User: How can a small helical binder cover an exposed hydrophobic patch while also accommodating the charged side chains around it? The target is a thiamine biosynthesis ATP pyrophosphatase-like protein from Nitrososphaerota, and the binder has 68 residues.

Target sequence: MVEKTVLVVFPSIYSLNKINSLETNIKKILKINNQHHGDLRKNESLIIIEADDPVLASSAVNLLFGIEKITIAKEVDSDFDTVLAAITNTTLSLLVKGEKFHIKIDGKTRNFLAKDLEITAMSSLIDKVSHLGAKPGSESDHDRQVYVYLTDTHAYVCIFVDKGLGGIPYNSQRSEILCCVYDELSAISCLQTIKMGFDVKILVCYRSEPDLLKLVKIVNKILPHMIEENQSIRICKIKGIANVFTRIITITQILTSIASKEKIGRVSLGISPMIFPASFCEHNANLVLQNKIIPWFALSGIDSEIFENAKKMGLEKYISSLDELCRNHPNNRKINTSETMKYVKDVLKTCKIITITVGSKNIHDIIDSLKSNH

Starting binder: MSPNYVLKREMRILKQINGSYKKVAKKYEKLLDEFENGDYSEEEEEKLEKKFKKIMKEIRRKLRKFLF

In silico complex, binder last:
């Protein structure tokens, strides 16, 4: 019996037609994080990875979008007695005295019925764990679940199961998009844009040095999901605009100007008609469209994944702030685009490009680099 | 990968692998969230980093024992 500890990557449903991009991203993130591994193997739609350090390798891979689930598992031949032994041995090694255990079996094999395996495994385990005071549980009532995935050739008895980030493999759309991070909501929008598989370029628009420190800290939490060891970030200073809606309009003009000059066909707007007045969102979209650039709204749908992403960045507490922002009425005065474009041109002259090493802990070094270039 | 991300993930793995570590892992995850969001002097940060390095070494030892 051959038993190997492997990573099992379950691609998201939206990644199935982009598997080559996901495989490329896996190899790259493992290399960037110095994780030695064997060749990637495919089994059905699954990607199987033999890594020297399964814990660190799975941690690196779980930074990627395009994954529904990743597991650390024992890979065994899809033979009834072999899989049964693997389940029993794994469960016995994981159980603590007094726990309720449950065996969950997904997938299928032509070699045997999953239900026969489930019944036999539960019966065998009850006999072997009675001395520990452990007892059978159910799907809805357990302390410990052992997840098993069956295929025709192999079975995967999972030691650890982790939810992936979902979405689409980064840069699998092969289309550039420019995002601006200027507040917490726009940062969530930027992460959602990355999740949708675009080649994302990041602009930071800050108002003051404390604001810059905050925004760079947030961006540093986003960058690991973009897979590059070093990332180029555009940084511009904006001040003298008290009204937040006017400031967002100005940022939209800055985005559009940069995208036009750099021939980037899309901009991602950090606003949403679900949060902001529809007329305000339409106004910003029209500013982008006037330059033959596609405006894109990453927050056009708000679901549990947006809140999960916000939690990962420490931003979920701003939900009440969003409600108050939506109550602020936009300034209805007509804005002369020639006058605002002069201001935008002046701001663009102050823009700097910096390179951030992904995973840097010392944000002050980044800030000091900006100061020294004055 | 940042050390804080790695430590949080290793603690989640440890919690799933052995229930006797579940309470300890949850305690350290809470401490890490507090430290990640707190403002500390440079001196306090150095002491915290040394403490986390010791925790990482212990957690890594337990995980290796389980996975091998």

Reply: The starting design lays its first and third helices against the target's Val55, Leu56, Ile159 and Phe160, with salt bridges to nearby Asp53 and Asp162. All structures here are computed, and every stated effect on binding comes from a calculated interface score rather than an experiment.

User: The first step is p.Arg12Leu/p.Ser20Val. Binder Arg12, in the first helix, forms a salt bridge with target Asp162, and Ser20 grazes target Val96. What happens?

Reply: The pair is inferior by the score, so the start remains the baseline. Leu12 rests against target Phe160 and Val20 against Val96, but the salt bridge is gone. The added hydrophobic contact may not repay that loss, though the two effects cannot be separated.

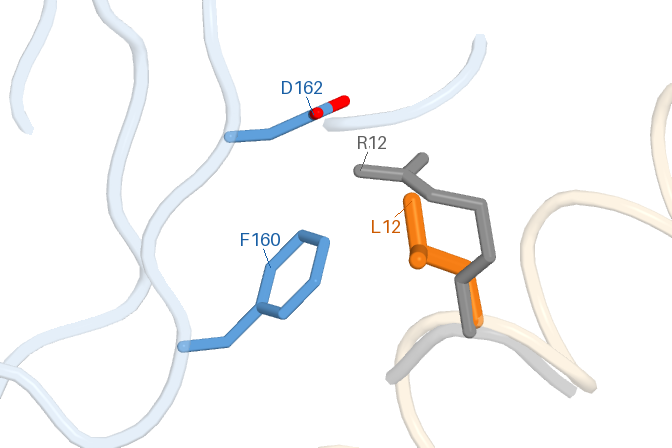
The p.Arg12Leu site beside target Phe160 and Asp162, with the old side chain gray, the new one orange and target residues blue. Throughout, dashed lines are the polar contacts of just the one model drawn; the text counts only contacts that most of the models share.

User: What about p.Arg12Lys, at that same partner of Asp162?

Reply: The predicted effect is positive, and Lys12 enters the baseline. It keeps the salt bridge and also lies against target Phe160 and Asp162. Lysine probably suits this spot because its methylene chain can cover the aromatic ring while its amine reaches the carboxylate.

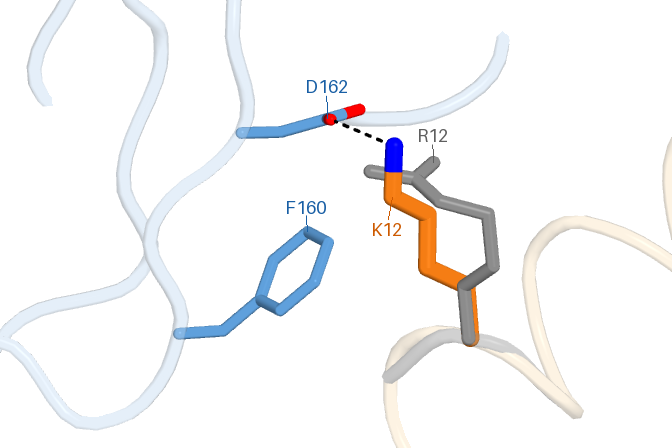
The p.Arg12Lys replacement with target Phe160 and Asp162.

User: Next is p.Arg9Glu/p.Leu63Val. Binder Arg9 pairs with target Asp162, hydrogen-bonds to Ser59 and touches Asn62 and Phe160. Binder Leu63, in the third helix, meets target Val55.

Reply: This design is far inferior by the score and is dropped. No reliable binding arrangement emerges, so its contacts cannot be read. Reversing a charge beside Asp162 and shortening a hydrophobic side chain could both contribute.

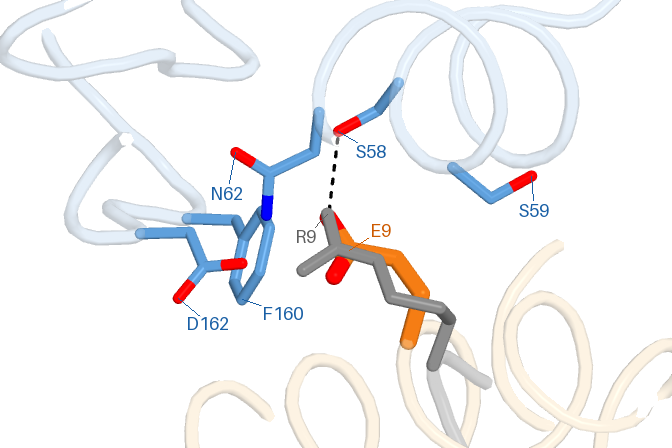
The p.Arg9Glu site with target Ser58, Ser59, Asn62, Phe160 and Asp162.

User: How does p.Met11Leu/p.Glu42Arg fare? Neither Met11 in the binder's first helix nor Glu42 in its third has a consistent target contact.

Reply: It is superior by the score, and both replacements are carried forward. Leu11 stays off the interface, while Arg42 lies against target His364 and forms salt bridges with Asp365 and Asp368. Binder Asp39 also gains a salt bridge to target Lys217, and the backbone of binder Tyr40 hydrogen-bonds to His364. Offering a positive charge to two aspartates is the likeliest explanation, although Arg42 is not tested alone.

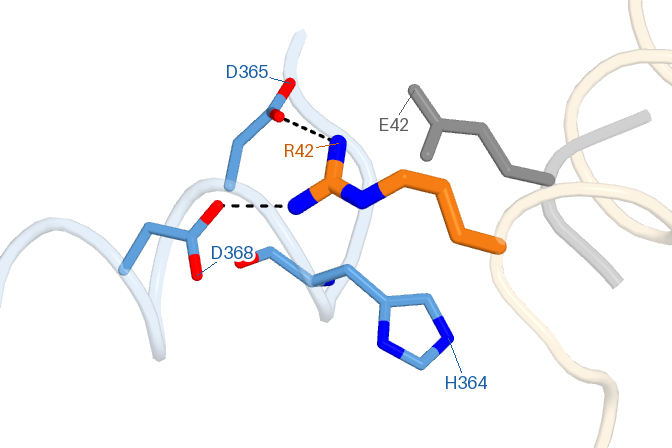
The p.Glu42Arg replacement with target His364, Asp365 and Asp368.

User: And p.Val6Ile/p.Glu45Gln? Binder Val6 touches target Leu56, while Glu45 only brushes target Asn362, Ile363 and His364.

Reply: The score is essentially unchanged, and the baseline stands. Ile6 still meets Leu56. Gln45 contacts target Asn362 and hydrogen-bonds to the backbone of Lys361, showing that a new hydrogen bond need not bring a predicted gain.

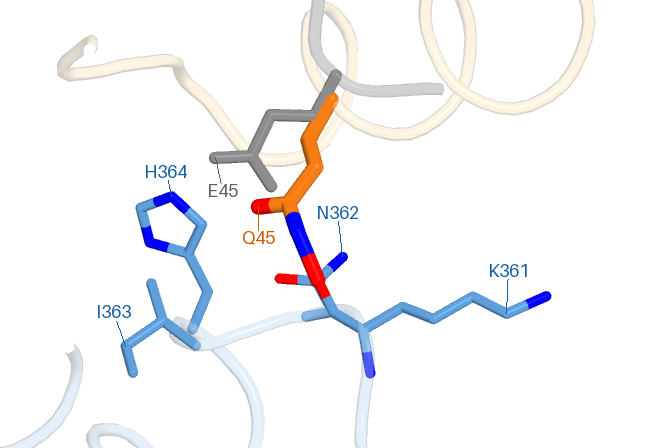
The p.Glu45Gln replacement with target Lys361, Asn362, Ile363 and His364.

User: Further along the binder's third helix, Glu49 makes no lasting target contact. What does p.Glu49Asp do?

Reply: Its predicted effect is positive, so Asp49 joins the baseline. It sits against target Lys361 and forms a salt bridge with it. Since the charge is the same, the benefit presumably comes from where the shorter side chain holds its carboxylate.

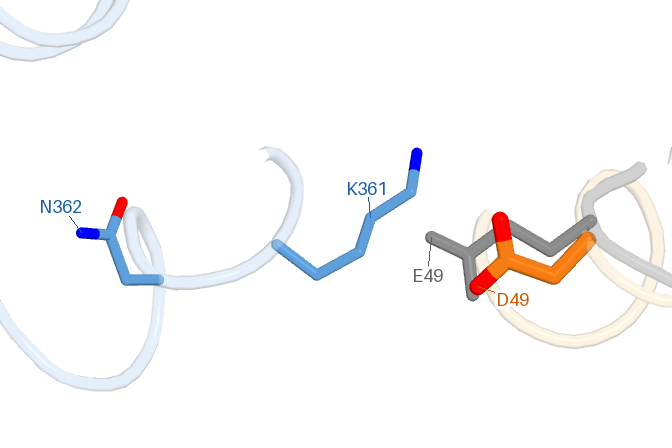
The p.Glu49Asp replacement with target Lys361 and Asn362.

User: Now consider p.Arg9Glu/p.Lys12Arg. Both existing binder residues pair with target Asp162 and touch Phe160, and Arg9 also meets Ser59 and Asn62.

Reply: The predicted effect is strongly negative, and neither replacement is kept. Glu9 hydrogen-bonds to target Ser58 and Asn62 but puts a negative charge near Asp162. Arg12 retains the salt bridge, yet loses the Phe160 contact and approaches positively charged target Lys312. Binder Met1 loses contacts too. Both designs containing Glu9 fall sharply, which suggests repulsion from Asp162, though each carries a second replacement.

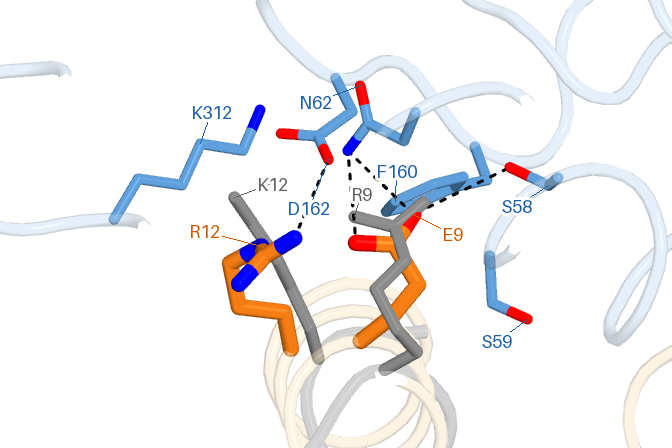
The p.Arg9Glu/p.Lys12Arg replacements with target Ser58, Ser59, Asn62, Phe160, Asp162 and Lys312.

User: Binder Met56, in the third helix, has no regular contact with the target. What follows from p.Met56Ile?

Reply: By the score, the result is far inferior, so Met56 stays. Ile56 does not reach the target either, but contacts shift elsewhere. Binder Val6 leaves target Leu56, and binder Arg64 replaces Arg60 as the partner of target Asp53. A beta-branched side chain may disturb how the binder's helices fit together, but the contacts do not establish a cause.

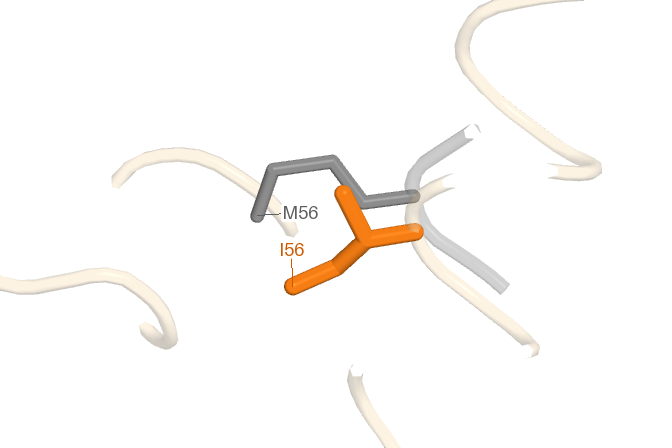
The p.Met56Ile replacement, with no target residue near enough to draw.

User: What about p.Arg64Lys, in the same helix? In the baseline, Arg64 has no persistent target partner.

Reply: The predicted effect is neutral, and Arg64 is retained. Lys64 also lacks a partner, so exchanging these positive side chains seems to matter little.

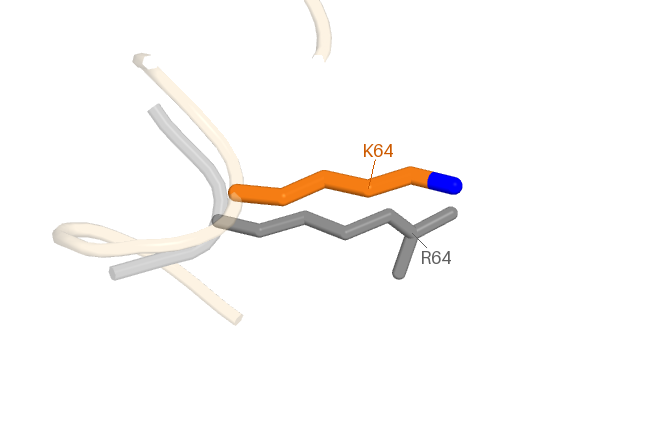
The p.Arg64Lys replacement, with no target residue near enough to draw.

User: And p.Glu46Asp, at another third-helix position without a stable target contact?

Reply: It ties with the baseline by the score and is not adopted. Asp46 finds no partner. The shortening that helps at binder position 49 apparently brings nothing within reach here.

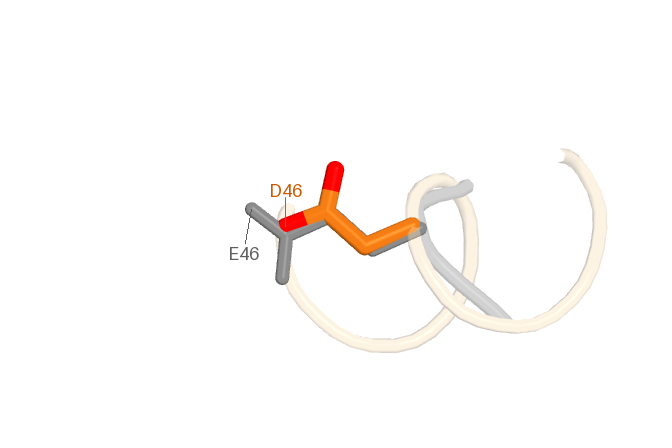
The p.Glu46Asp replacement, with no target residue near enough to draw.

User: Binder Asn18, in the loop after the first helix, lightly touches target Leu94, Val96 and Arg144. How does p.Asn18Ser compare?

Reply: Serine is inferior by the score, so the baseline keeps Asn18. Of those faint contacts, only the one with Arg144 remains. Binder Phe68 also leaves target Val55, and Asp53 again trades binder Arg60 for Arg64. The binder may sit slightly differently, but such light local contacts explain little.

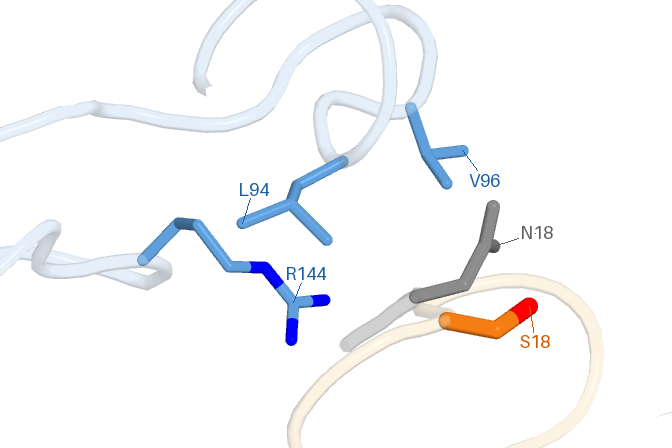
The p.Asn18Ser replacement with target Leu94, Val96 and Arg144.

User: What happens with p.Asn4Ala/p.Val6Ile, early in the binder's first helix? Asn4 skims target Lys361, and Val6 rests on target Leu56.

Reply: The pair is superior by the score and becomes the baseline. Ala4 has no firm target contact, and Ile6 stays on Leu56. Binder Ile17 gains contact with target Leu94, and Arg42 hydrogen-bonds to the backbone of target His364, while Asp49 loses its salt bridge. Ile6 brought no gain alongside Gln45, so alanine's preference for helices may be contributing, but neither replacement is isolated.

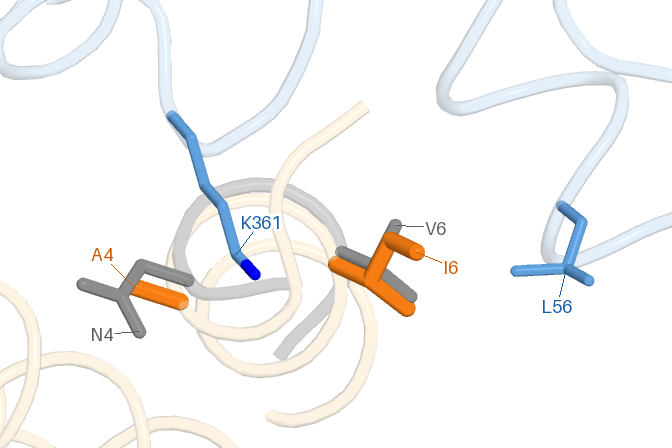
The p.Asn4Ala/p.Val6Ile replacements with target Leu56 and Lys361.

User: At the end of the binder's third helix, Leu67 contacts target Ile72 and Ile159. What does p.Leu67Val give?

Reply: The score barely moves, and Leu67 stays. Val67 keeps Ile159 and exchanges Ile72 for target Pro54 and Val55. This hydrophobic surface seems to accept either side chain.

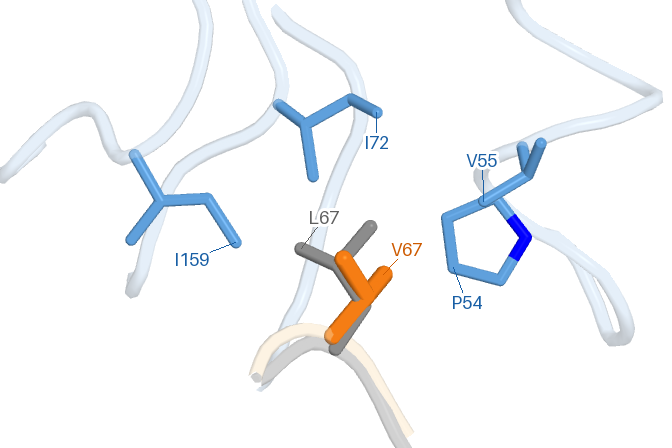
The p.Leu67Val replacement with target Pro54, Val55, Ile72 and Ile159.

User: And combined as p.Asn18Ser/p.Leu67Val? Binder Asn18 still grazes target Leu94, Val96 and Arg144, and Leu67 meets Ile72 and Ile159.

Reply: The predicted effect is again neutral, leaving the baseline as it is. Val67 makes the same exchange, and this time Ser18 keeps all three faint contacts. Serine's earlier penalty therefore appears to depend on the surrounding sequence.

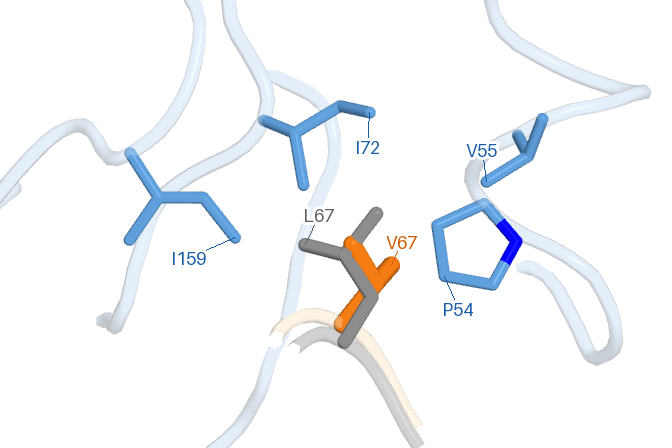
The p.Leu67Val site in the double replacement, with target Pro54, Val55, Ile72 and Ile159.

User: Which design is best overall?

Reply: It is the one carrying p.Asn4Ala/p.Val6Ile/p.Met11Leu/p.Arg12Lys/p.Glu42Arg/p.Glu49Asp. It is far superior to the start by the score, and its interface is predicted with confidence.

Final binder: MSPAYILKRELKILKQINGSYKKVAKKYEKLLDEFENGDYSREEEEKLDKKFKKIMKEIRRKLRKFLF

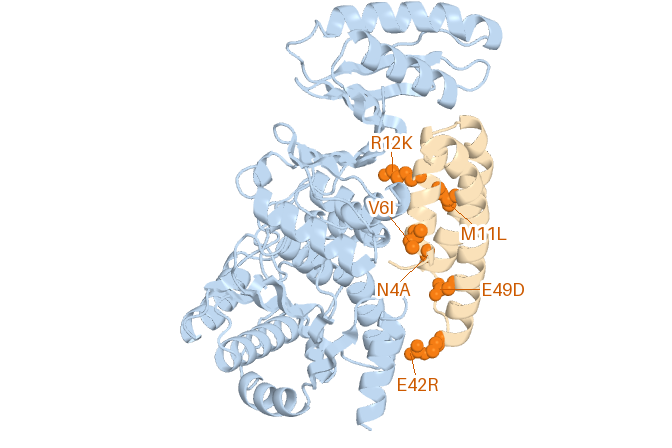
The whole final complex, with the target pale blue, the binder pale orange and side chains that differ from the start as orange spheres.

User: What does this target want from a binder?

Reply: The predictions favor a hydrophobic center bordered by matched charges. Binder Ile6, Ile13, Ile17, Leu63 and residues 66 to 68 cover target Val55, Leu56, Leu94, Ile159 and Phe160, with some latitude in size at binder positions 6 and 67.

Around that center, they favor positive binder residues facing the target's aspartates: Arg9 and Lys12 at Asp162, Arg42 at Asp365 and Asp368, and Arg60 at Asp53. Acidic binder residues suit the target's lysines, with Asp39 at Lys217 and a carboxylate near Lys361, supplied by Asp49 when first introduced and by Glu46 in the final model.

They argue against glutamate at binder position 9 and against giving up the charge at 12, although both lessons come from paired replacements. They also disfavor isoleucine in place of binder Met56, even though that position lies off the interface.